Q: The target is THO complex subunit 6 (THO6) from Arabidopsis thaliana: MYGDATNWNEDEYRESILKEREIETRTVFRTAWAPPARISNPDAFVVASSDGTLAFHSLNSLVSQSASFGYSKGQDVMVAEPERVVRAHEGPAYDVKFYGEDEDALLLSCGDDGRVRGWKWREFAESDVSLHLKENHLKPLLELINPQHKGPWGALSPMPEINAMSVDPQSGSVFTAAGDSCAYCWDVESGKIKMTFKGHSDYLHTVVSRSSASQILTGSEDGTARIWDCKTGKCVKVIGSQDKKSRLRVSSMALDGSESWLVCGQGKNLALWNLPASECVQTIPIPAHVQDVMFDEKQILTVGAEPLLRRFDLNGALLSQIHCAPCSVFSISLHPAGVVAVGGYGGIVDVISQFGSHLCTFRSSSL

The starting binder is a nanobody: DVQLVESGGGLVQAGGSLRLSCAASGFTFSRYAMYWGRQAPGKGREWVSGISYSGSRTYYASSVKGRFTISRDNAKNTLYLQMNNLKPEDTALYYCARWLSGDYPFDYWGQGTQVTVSS

Folding the sequences together gives this model.
């Protein structure tokens, strides 16, 4: 086709160039390794992008595509074909999580359209179905819709976006961090809100469930993190300053496996909290704005507005620093086998082995 | 101080077009959803159109859907309303407004720009 001048169409060529630009200008906001968590070999993961799509990729397929892909002039990153792509949201998809374990898990996504949508992971992963469902006929099993607020003159608020989700495995509840300054607890089976967490003065970036204490933690543009009692919906602690002069958004948070340690990404700092003591025990300066954090046992992984994946111990010592292909990185996902996927600016995903070597780097092909 | 200044109104014949602009200052424009409202002579205020902070989602009252297009340029801190196929019942004072958050509706609005559609 590329060498056949008799099939040349200016409109088709123009659209092909525009599509290439759209892929290169996208952002990956979240990656997530596919269930079940007991799989020892990381194979599949999902990419949520600013174009509203979710793309399922197989690591084996990516490695195969990478081995046969020749970099062309003007392309420095392979564009990979996903195993399946769906348009999950109008506007960006901001987060993905898996609800449940094994083949019966739900893939959950949330986005700018104020919705959580869910699919059976087995239907995503089923190769025969994916090969025959080219047109994205896979319908969501679940849909949670943020409340709109009534205003004057007959107006309704914009549908508040959903920026992050957390799944509490003990209660089976899904928590959302919304653009209306609230977090919500959802009953997945009924699709109804069980609890509203109201108190922040600006939109929420992140939500983390703390199952052992029946709590959630929220991080906000208002410069605070808050801890909430899930049974009452009441805020039990406010972390950080609401002072306008020193207000720095809380962009990301993570709990360690014991749920005793909290790390908060706030501006160009990691704040490490011991929750039983209710004290910040460490502040780690970061050269760039922090965009995601997580625990790997007692170590802290972080990414931000720079092309680096950094790892720290609880004392703040830098243990490793790995270059990432995205120039700004929004997501870390860690597989139990130690393989890490990072995603960010340019629609780029980088997959890094447990030893720090790059297994593949790609842009997901979109619809 | 938050300021919203509308412009682009005027007299136009039925079936014509106008483009309204709203220049915003005094706040981080890209963080807020923005709305157009109008008030016809002898009537109460009504909403016309709204747009999310990023511009990715747009909302229209049923009376203007398909004829009006809301847009924003976050780099220029400007909100727009393209009005096509204007009708005499579109005659009103048009104003832009900021939706603060959640259940905190319009906290600021401009003085408005007059649109008059002749039959």
């Amino acid at each position: 086709m590329y060498g056949d001048a008799t099939n040349w169409n200016e409109d088709e060529y123009r659209e092909s160039i525009l599509k290439e630009r759209e892929i290169e200008t996208r952002t990956v906001f979240r990656t997530a390794w596919a269930p079940p968590a007991r799989i020892s070999n990381p194979d599949a993961f999902v990419v949520a992008s600013s174009d509203g799509t979710l793309a399922f990729h197989s690591l084996n397929s990516l490695v195969s595509q990478s081995a046969s892909f020749g970099y062309s002039k003007g392309q420095d990153v392979m564009v990979a074909e996903p195993e399946r792509v769906v348009r999950a949201h109008e506007g960006p998809a901001y987060d993905v999580k898996f609800y449940g374990e094994d083949e019966d898990a739900l893939l959950l996504s949330c986005g700018d359209d104020g919705r959580v949508r869910g699919w059976k992971w087995r239907e995503f992963a089923e190769s025969d179905v994916s090969l025959h469902l080219k047109e994205n006929h896979l319908k969501p099993l679940l849909e949670l819709i943020n409340p709109q607020h009534k205003g004057p003159w007959g107006a309704l608020s914009p549908m508040p976006e959903i920026n992050a989700m957390s799944v509490d495995p003990q209660s089976g509840s899904v928590f959302t961090a919304a653009g209306d300054s609230c977090a919500y607890c959802w009953d997945v089976e009924s699709g109804k809100i069980k609890m509203t967490f109201k108190g922040h003065s600006d939109y929420l970036h992140t939500v983390v469930s703390r199952s052992s204490a029946s709590q959630i933690l929220t991080g906000s543009e208002d410069g605070t993190a808050r801890i909430w009692d899930c049974k009452t919906g009441k805020c039990v602690k406010v972390i950080g300053s609401q002072d306008k002069k020193s207000r720095l958004r809380v962009s990301s948070m993570a709990l360690d496996g014991s749920e005793s340690w909290l790390v908060c990404g706030q501006g160009k700092n990691l704040a490490l909290w011991n929750l039983p003591a209710s004290e910040c025990v460490q502040t780690i300066p970061i050269p760039a704005h922090v965009q995601d954090v997580m625990f790997d046992e007692k170590q802290i992984l972080t990414v931000g507005a720079e092309p680096l994946l950094r790892r720290f111990d609880l004392n703040g010592a830098l243990l490793s620093q790995i270059h990432c292909a995205p120039c700004s990185v929004f997501s870390i996902s860690l597989h139990p086998a130690g393989v890490v996927a990072v995603g960010g600016y340019g629609g780029i995903v980088d997959v890094i082995s447990q030893f720090g070597s790059h297994l593949c780097t790609f842009r997901s092909s979109s619809l | 101080d938050v300021q919203l200044v509308e412009s682009g109104g005027g007299l136009v014949q039925a079936g014509g077009s106008l483009r309204l602009s709203c220049a915003a200052s005094g706040f981080t424009f890209s963080r807020y959803a923005m709305y157009w409202g109008r008030q016809a002579p002898g009537k109460g205020r009504e909403w016309v159109s709204g747009i999310s902070y990023s511009g990715s989602r747009t909302y229209y009252a049923s009376s203007v859907k398909g004829r009006f297009t809301i847009s924003r340029d976050n780099a220029k801190n400007t909100l727009y309303l393209q009005m096509n196929n204007l009708k005499p019942e579109d005659t009103a004072l048009y104003y832009c407004a900021r939706w603060l958050s959640g259940d905190y509706p319009f906290d600021y609005w401009g003085q408005g720009t007059q649109v008059t559609v002749s039959s």

What is the site like?

A: It is mostly loops. The target's stretch from His149 to Met159 offers nonpolar side chains and backbone groups for hydrogen bonding, while its Glu90, Asp112, Glu161, Asp180, Asp202 and Glu221 make the site acidic. Every structure and outcome here is computed rather than measured. Numbering runs sequentially along each chain, with no antibody scheme.

Q: The starting design is the current lead. Might Y59M/Y104E be expected to bind more poorly?

A: No; predicted binding is similar, so neither edit is kept. The start has no reliable pose to compare contacts with. In the variant, Met59 in CDR2 rests against the target's Pro158, while Glu104 in CDR3 finds no lasting partner.

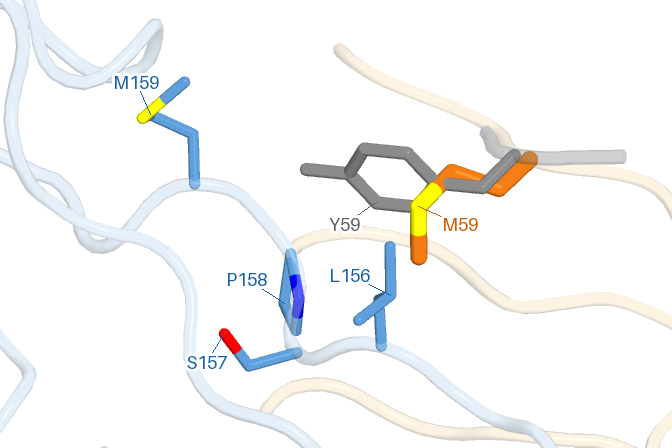
Y59M near the target's Leu156 to Met159, with the old side chain gray, the new one orange and target residues blue. Throughout, dashed lines are the polar contacts of just the one model drawn; the text goes by what most predictions agree on, which may be fewer bonds.

Q: Is complex formation favoured or disfavoured by F106I?

A: Disfavoured, in the prediction, so Phe106 stays. The edit swaps an aromatic ring in CDR3 for a smaller, branched side chain. Neither version settles convincingly on the target, so contacts cannot explain the decline.

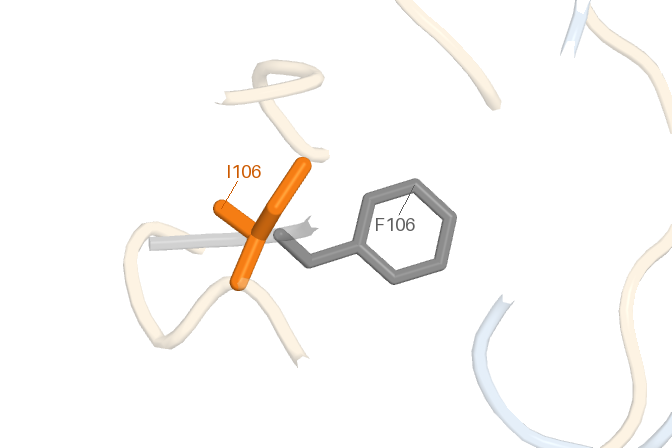
F106I, with the old binder laid onto the new pose and no target residue close enough to draw.

Q: Does G50S/P105E improve on the current lead?

A: Yes, predicted binding improves greatly, and this becomes the current lead. A defined pose appears, in which Ser50 in CDR2 hydrogen-bonds to the backbone of the target's Leu156. Glu105 in CDR3 only grazes the target's Pro152 and Trp153. Removing proline may let the loop adopt a better shape, but this step cannot separate the edits.

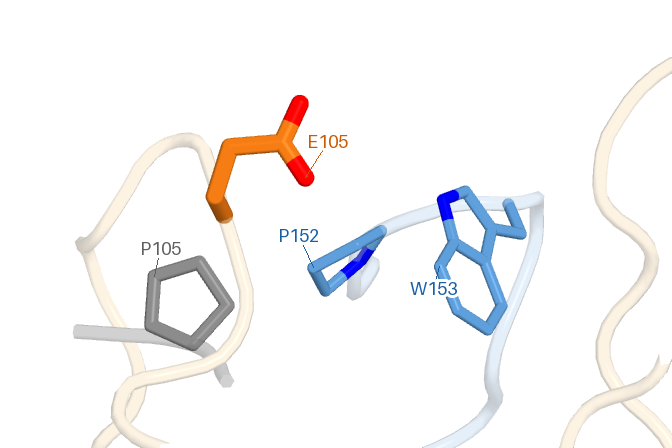
P105E near the target's Pro152 and Trp153, with the old binder laid onto the new pose.

Q: Would R31N/S54K/R98H help or hurt the interaction?

A: Neither, really, as modelled, and the edits are dropped. In CDR1, Arg31 leans on the target's Tyr203, whereas Asn31 hydrogen-bonds to it. Lys54 in CDR2, like the serine, merely brushes the target's Asp112, and CDR3 position 98 makes no stable contact either way. Small gains and losses elsewhere may cancel out.

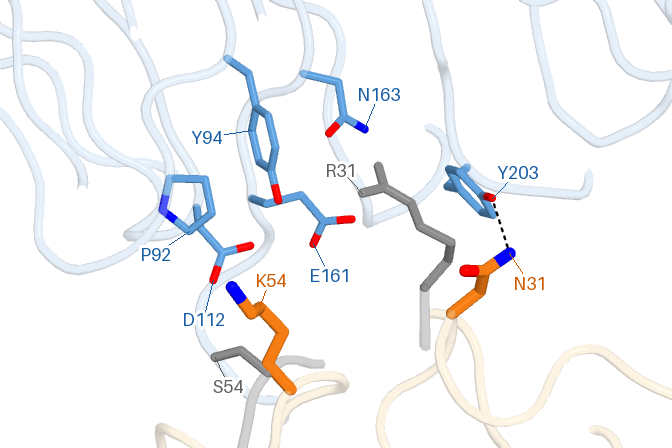
R31N and S54K, with target residues including Pro92, Asp112 and Tyr203.

Q: Imagine the current lead with only E105L changed. How would its affinity compare?

A: Predicted affinity is roughly unchanged, so Glu105 stays. Glutamate skims the target's Pro152 and Trp153, and leucine skims just Pro152. That such different side chains fare alike suggests this position contributes little directly.

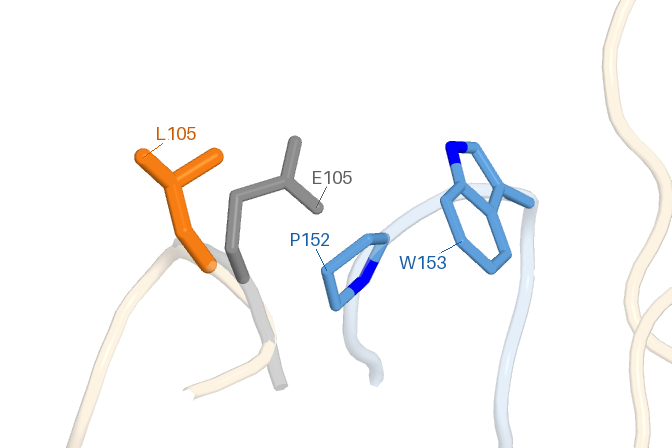
E105L beside the target's Pro152 and Trp153.

Q: Should S50G/L100K/S101T be considered a downgrade?

A: No, it is a predicted upgrade and becomes the current lead. Restoring Gly50 removes the serine's hydrogen bond to the target's Leu156. In CDR3, Lys100 gives up leucine's contact with the target's Asp202, and position 101 trades a hydrogen bond with the target's His149 for packing against Asp180.

The pose also shifts. The binder's Tyr35 and Trp47 now hydrogen-bond to the target backbone at Leu156 and Gly154 respectively, and its Arg31 leaves the target's Tyr203 for a salt bridge with Glu221. This new seating may explain the gain, though no single edit can be credited.

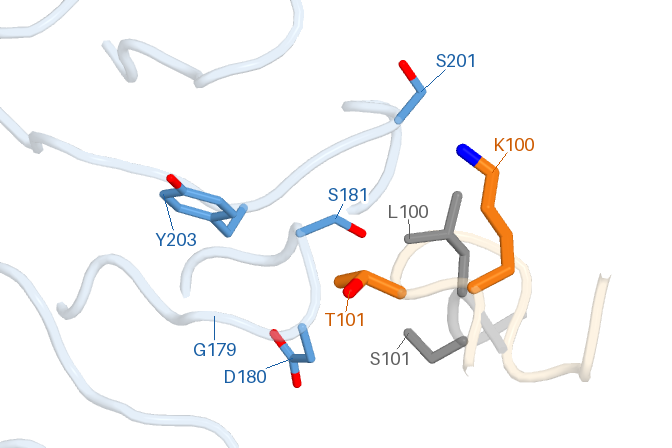
S101T and L100K, with target residues including Asp180, Ser181 and Tyr203, and the old binder laid onto the new pose.

Q: Might S62D/K100S/T101K bind more poorly?

A: No; binding is expected to be similar, and the current lead stands. Framework position 62 and CDR3 position 100 have no steady partner before or after. Where Thr101 meets the target's Asp180, Lys101 forms a salt bridge with Asp202 and a backbone hydrogen bond with Ser181. The charge suits this acidic patch, but the binder's Tyr53 loses hydrogen bonds to the target's Tyr94 and Asp112, perhaps offsetting it.

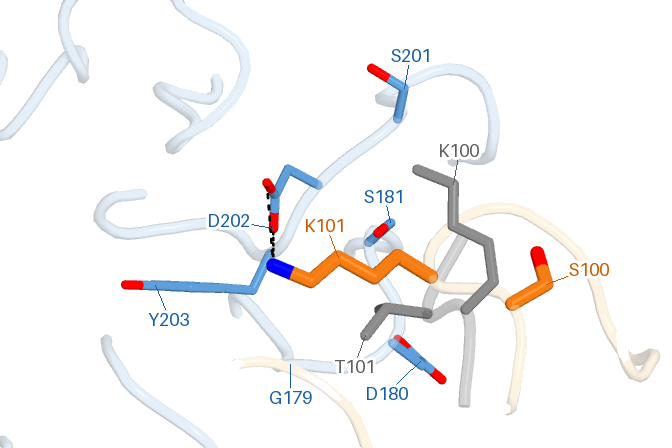
T101K and K100S, with target residues including Asp180, Ser181 and Asp202.

Q: Does A33H/T101K/G102D favour or disfavour the complex?

A: Neither, by the prediction, so none is carried forward. His33 in CDR1 lies against the target's Pro158, as alanine does. Lys101 again swaps the target's Asp180 for Asp202. In CDR3, Asp102 settles against the target's Ser201, which glycine only grazes. The binder's Tyr53 exchanges its hydrogen bonds to the target's Tyr94 and Asp112 for bonding to Glu161, so contacts seem mostly redistributed.

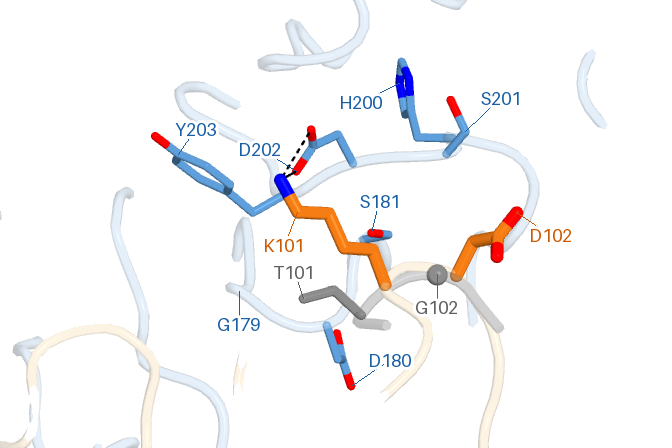
T101K and G102D, with target residues including Ser181, Ser201 and Asp202.

Q: Compared with the current lead, does R98K/K100R/T101S bind better?

A: No, predicted binding declines, and the edits are discarded. Positions 98 and 100 remain without stable contacts. Ser101 leaves the target's Asp180 to hydrogen-bond with Asp202 and touch Tyr203. Meanwhile the binder's Ala33 and Tyr53 lose their packing against the target's Pro158 and Glu161. Even conservative swaps can apparently disturb other loops.

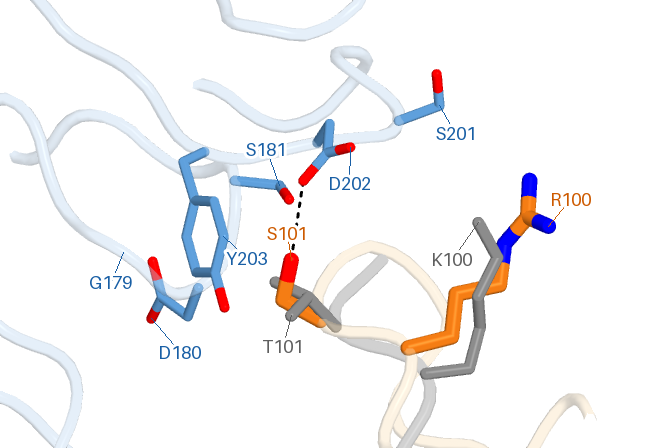
T101S and K100R, with target residues including Asp180, Asp202 and Tyr203.

Q: Would G50S/T101S help or hurt?

A: Hurt, according to the prediction, so Gly50 and Thr101 stay. Ser50 regains its hydrogen bond to the target's Leu156 backbone and touches Pro158, but Ser101 only skims the Asp180 region that threonine rests against. The binder's Trp47, Trp99 and Trp109 lose contacts with the target's Gly154, Pro158 and Trp153 respectively. Both steps containing T101S decline, hinting that threonine's methyl group matters, although neither isolates it.

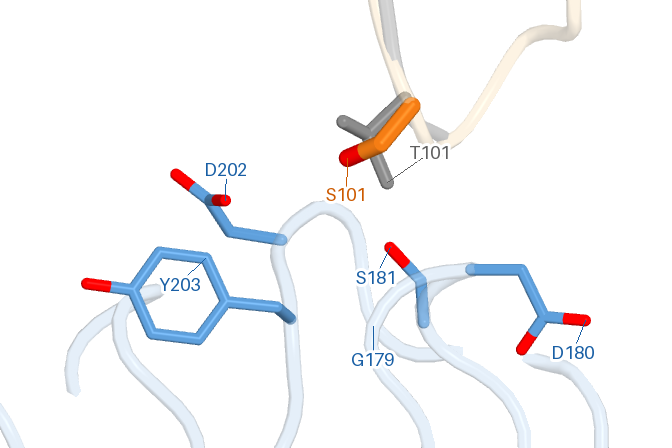
T101S, with target residues including Gly179, Asp180 and Ser181.

Q: Suppose the only difference is T101R. How does affinity compare?

A: Computed affinity is comparable, and threonine is retained. Arginine replaces the contact at the target's Asp180 with salt bridges to Asp202 and Glu221 and packing against Tyr203. However, the binder's Tyr53 and Ser56 lose hydrogen bonds to the target's Tyr94 and Asp112. As with lysine, a long positive side chain here seems to gain locally at some cost to CDR2.

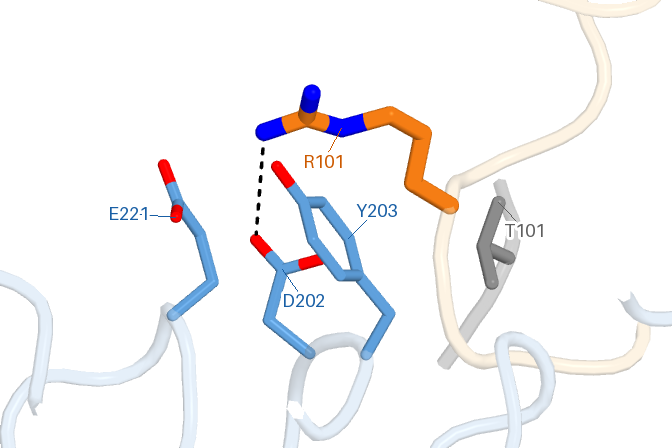
T101R near the target's Asp202, Tyr203 and Glu221, with the old binder laid onto the new pose.

Q: Is S52K/G102D a downgrade?

A: No, it is a predicted upgrade and becomes the current lead. Ser52 in CDR2 has no steady partner, whereas Lys52 forms salt bridges with the target's Asp112 and Glu161, lies along Pro158 and hydrogen-bonds to the Met159 backbone. Asp102 turns glycine's glancing contacts into a backbone hydrogen bond with the target's Lys198 and packing against Ser201.

The binder's Tyr53 again loses hydrogen bonds, but now lysine's length and charge engage that acidic patch. Lys52 is plausibly the main contributor, since G102D also appears in a neutral step, but neither edit is tested alone.

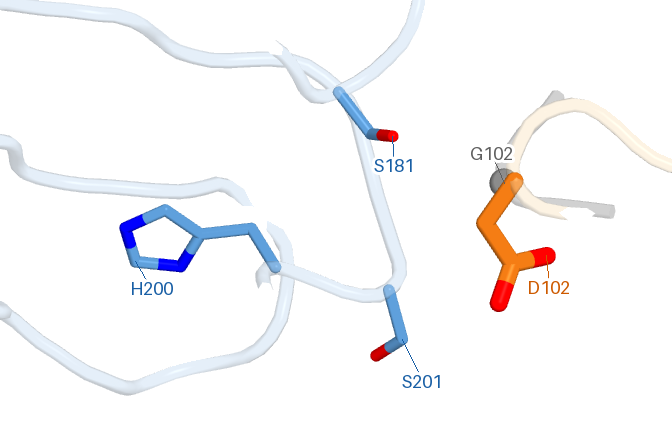
G102D beside the target's Ser181, His200 and Ser201.

Q: Might Y104Q be expected to weaken binding?

A: Yes, poorer binding is expected, so Tyr104 stays. Tyrosine both rests against the target's His149 and hydrogen-bonds to it, while glutamine keeps only the packing. The binder's Arg57 also loses its salt bridge to the target's Glu90, and its Tyr95 parts from the target's Trp153. The rigid ring probably places a hydrogen-bonding group where glutamine does not.

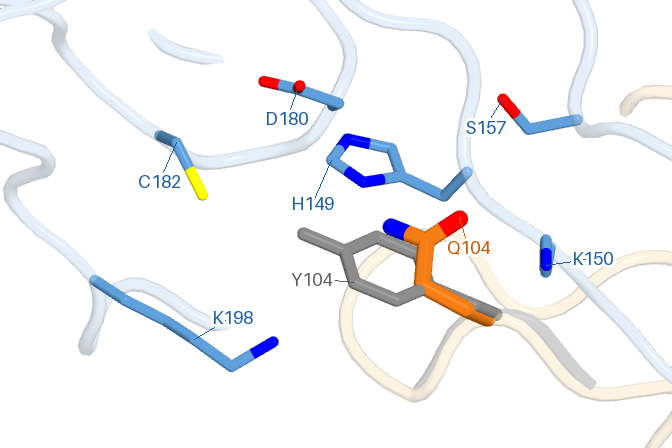
Y104Q, with target residues including His149, Lys150 and Asp180.

Q: Is complex formation favoured or disfavoured by A33L/D102T?

A: Strongly disfavoured, in the prediction, and both edits are dropped. The local contacts hardly explain it: Leu33 presses on the target's Pro158, which alanine now just grazes, and Thr102 keeps aspartate's contacts with the target's Lys198 and Ser201. Elsewhere, despite some gains, the binder's Arg31 loses its salt bridge to the target's Glu221, and its Trp47 and Lys52 lose hydrogen bonds to the target backbone. Added bulk or lost charge may unsettle the fit, though histidine at position 33 is tolerated in an earlier combination.

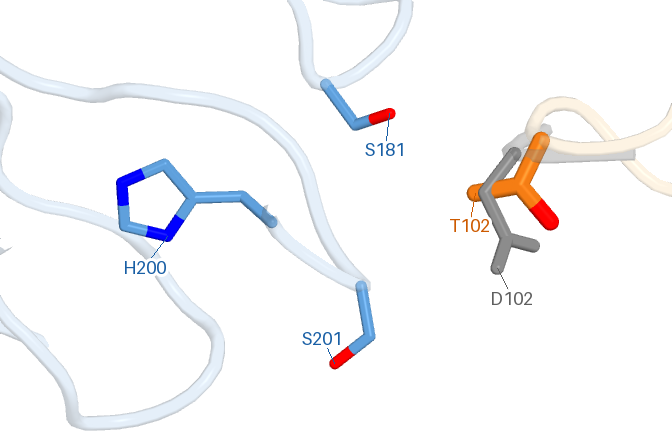
D102T beside the target's Ser181, His200 and Ser201.

Q: Which design comes out best overall?

A: The one carrying S52K/L100K/S101T/G102D/P105E, which is predicted to bind far better than the start, with moderate confidence in its interface: DVQLVESGGGLVQAGGSLRLSCAASGFTFSRYAMYWGRQAPGKGREWVSGIKYSGSRTYYASSVKGRFTISRDNAKNTLYLQMNNLKPEDTALYYCARWKTDDYEFDYWGQGTQVTVSS

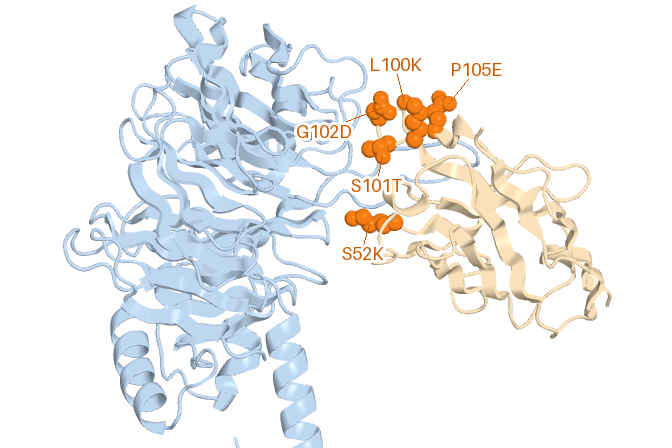
The whole final complex, with the target pale blue, the binder pale orange and side chains that differ from the start as orange spheres.

Q: What does this target want from a binder?

A: The predictions favour an aromatic surface around the target's Gly151 to Pro158 loop. The binder's Trp47, Tyr95, Phe106 and Trp109 gather around the target's Trp153, while its Tyr35, Tyr59 and Trp99 meet the target's Pro158. They also favour well-placed positive side chains: Lys52 facing the target's Asp112 and Glu161, Arg57 facing its Glu90 and Asp112, and Arg31 facing its Asp202 and Glu221.

In CDR3, the preferred combination has threonine at 101, aspartate at 102, tyrosine at 104 and phenylalanine at 106, with glutamate or leucine serving equally at 105. The predictions argue against trading away the rings at 104 and 106 and, less certainly, against serine at 101. They strongly disfavour pairing Leu33 with Thr102. Extra salt bridges from position 101 bring no predicted gain, so a new contact is best judged alongside what the rest of the interface gives up.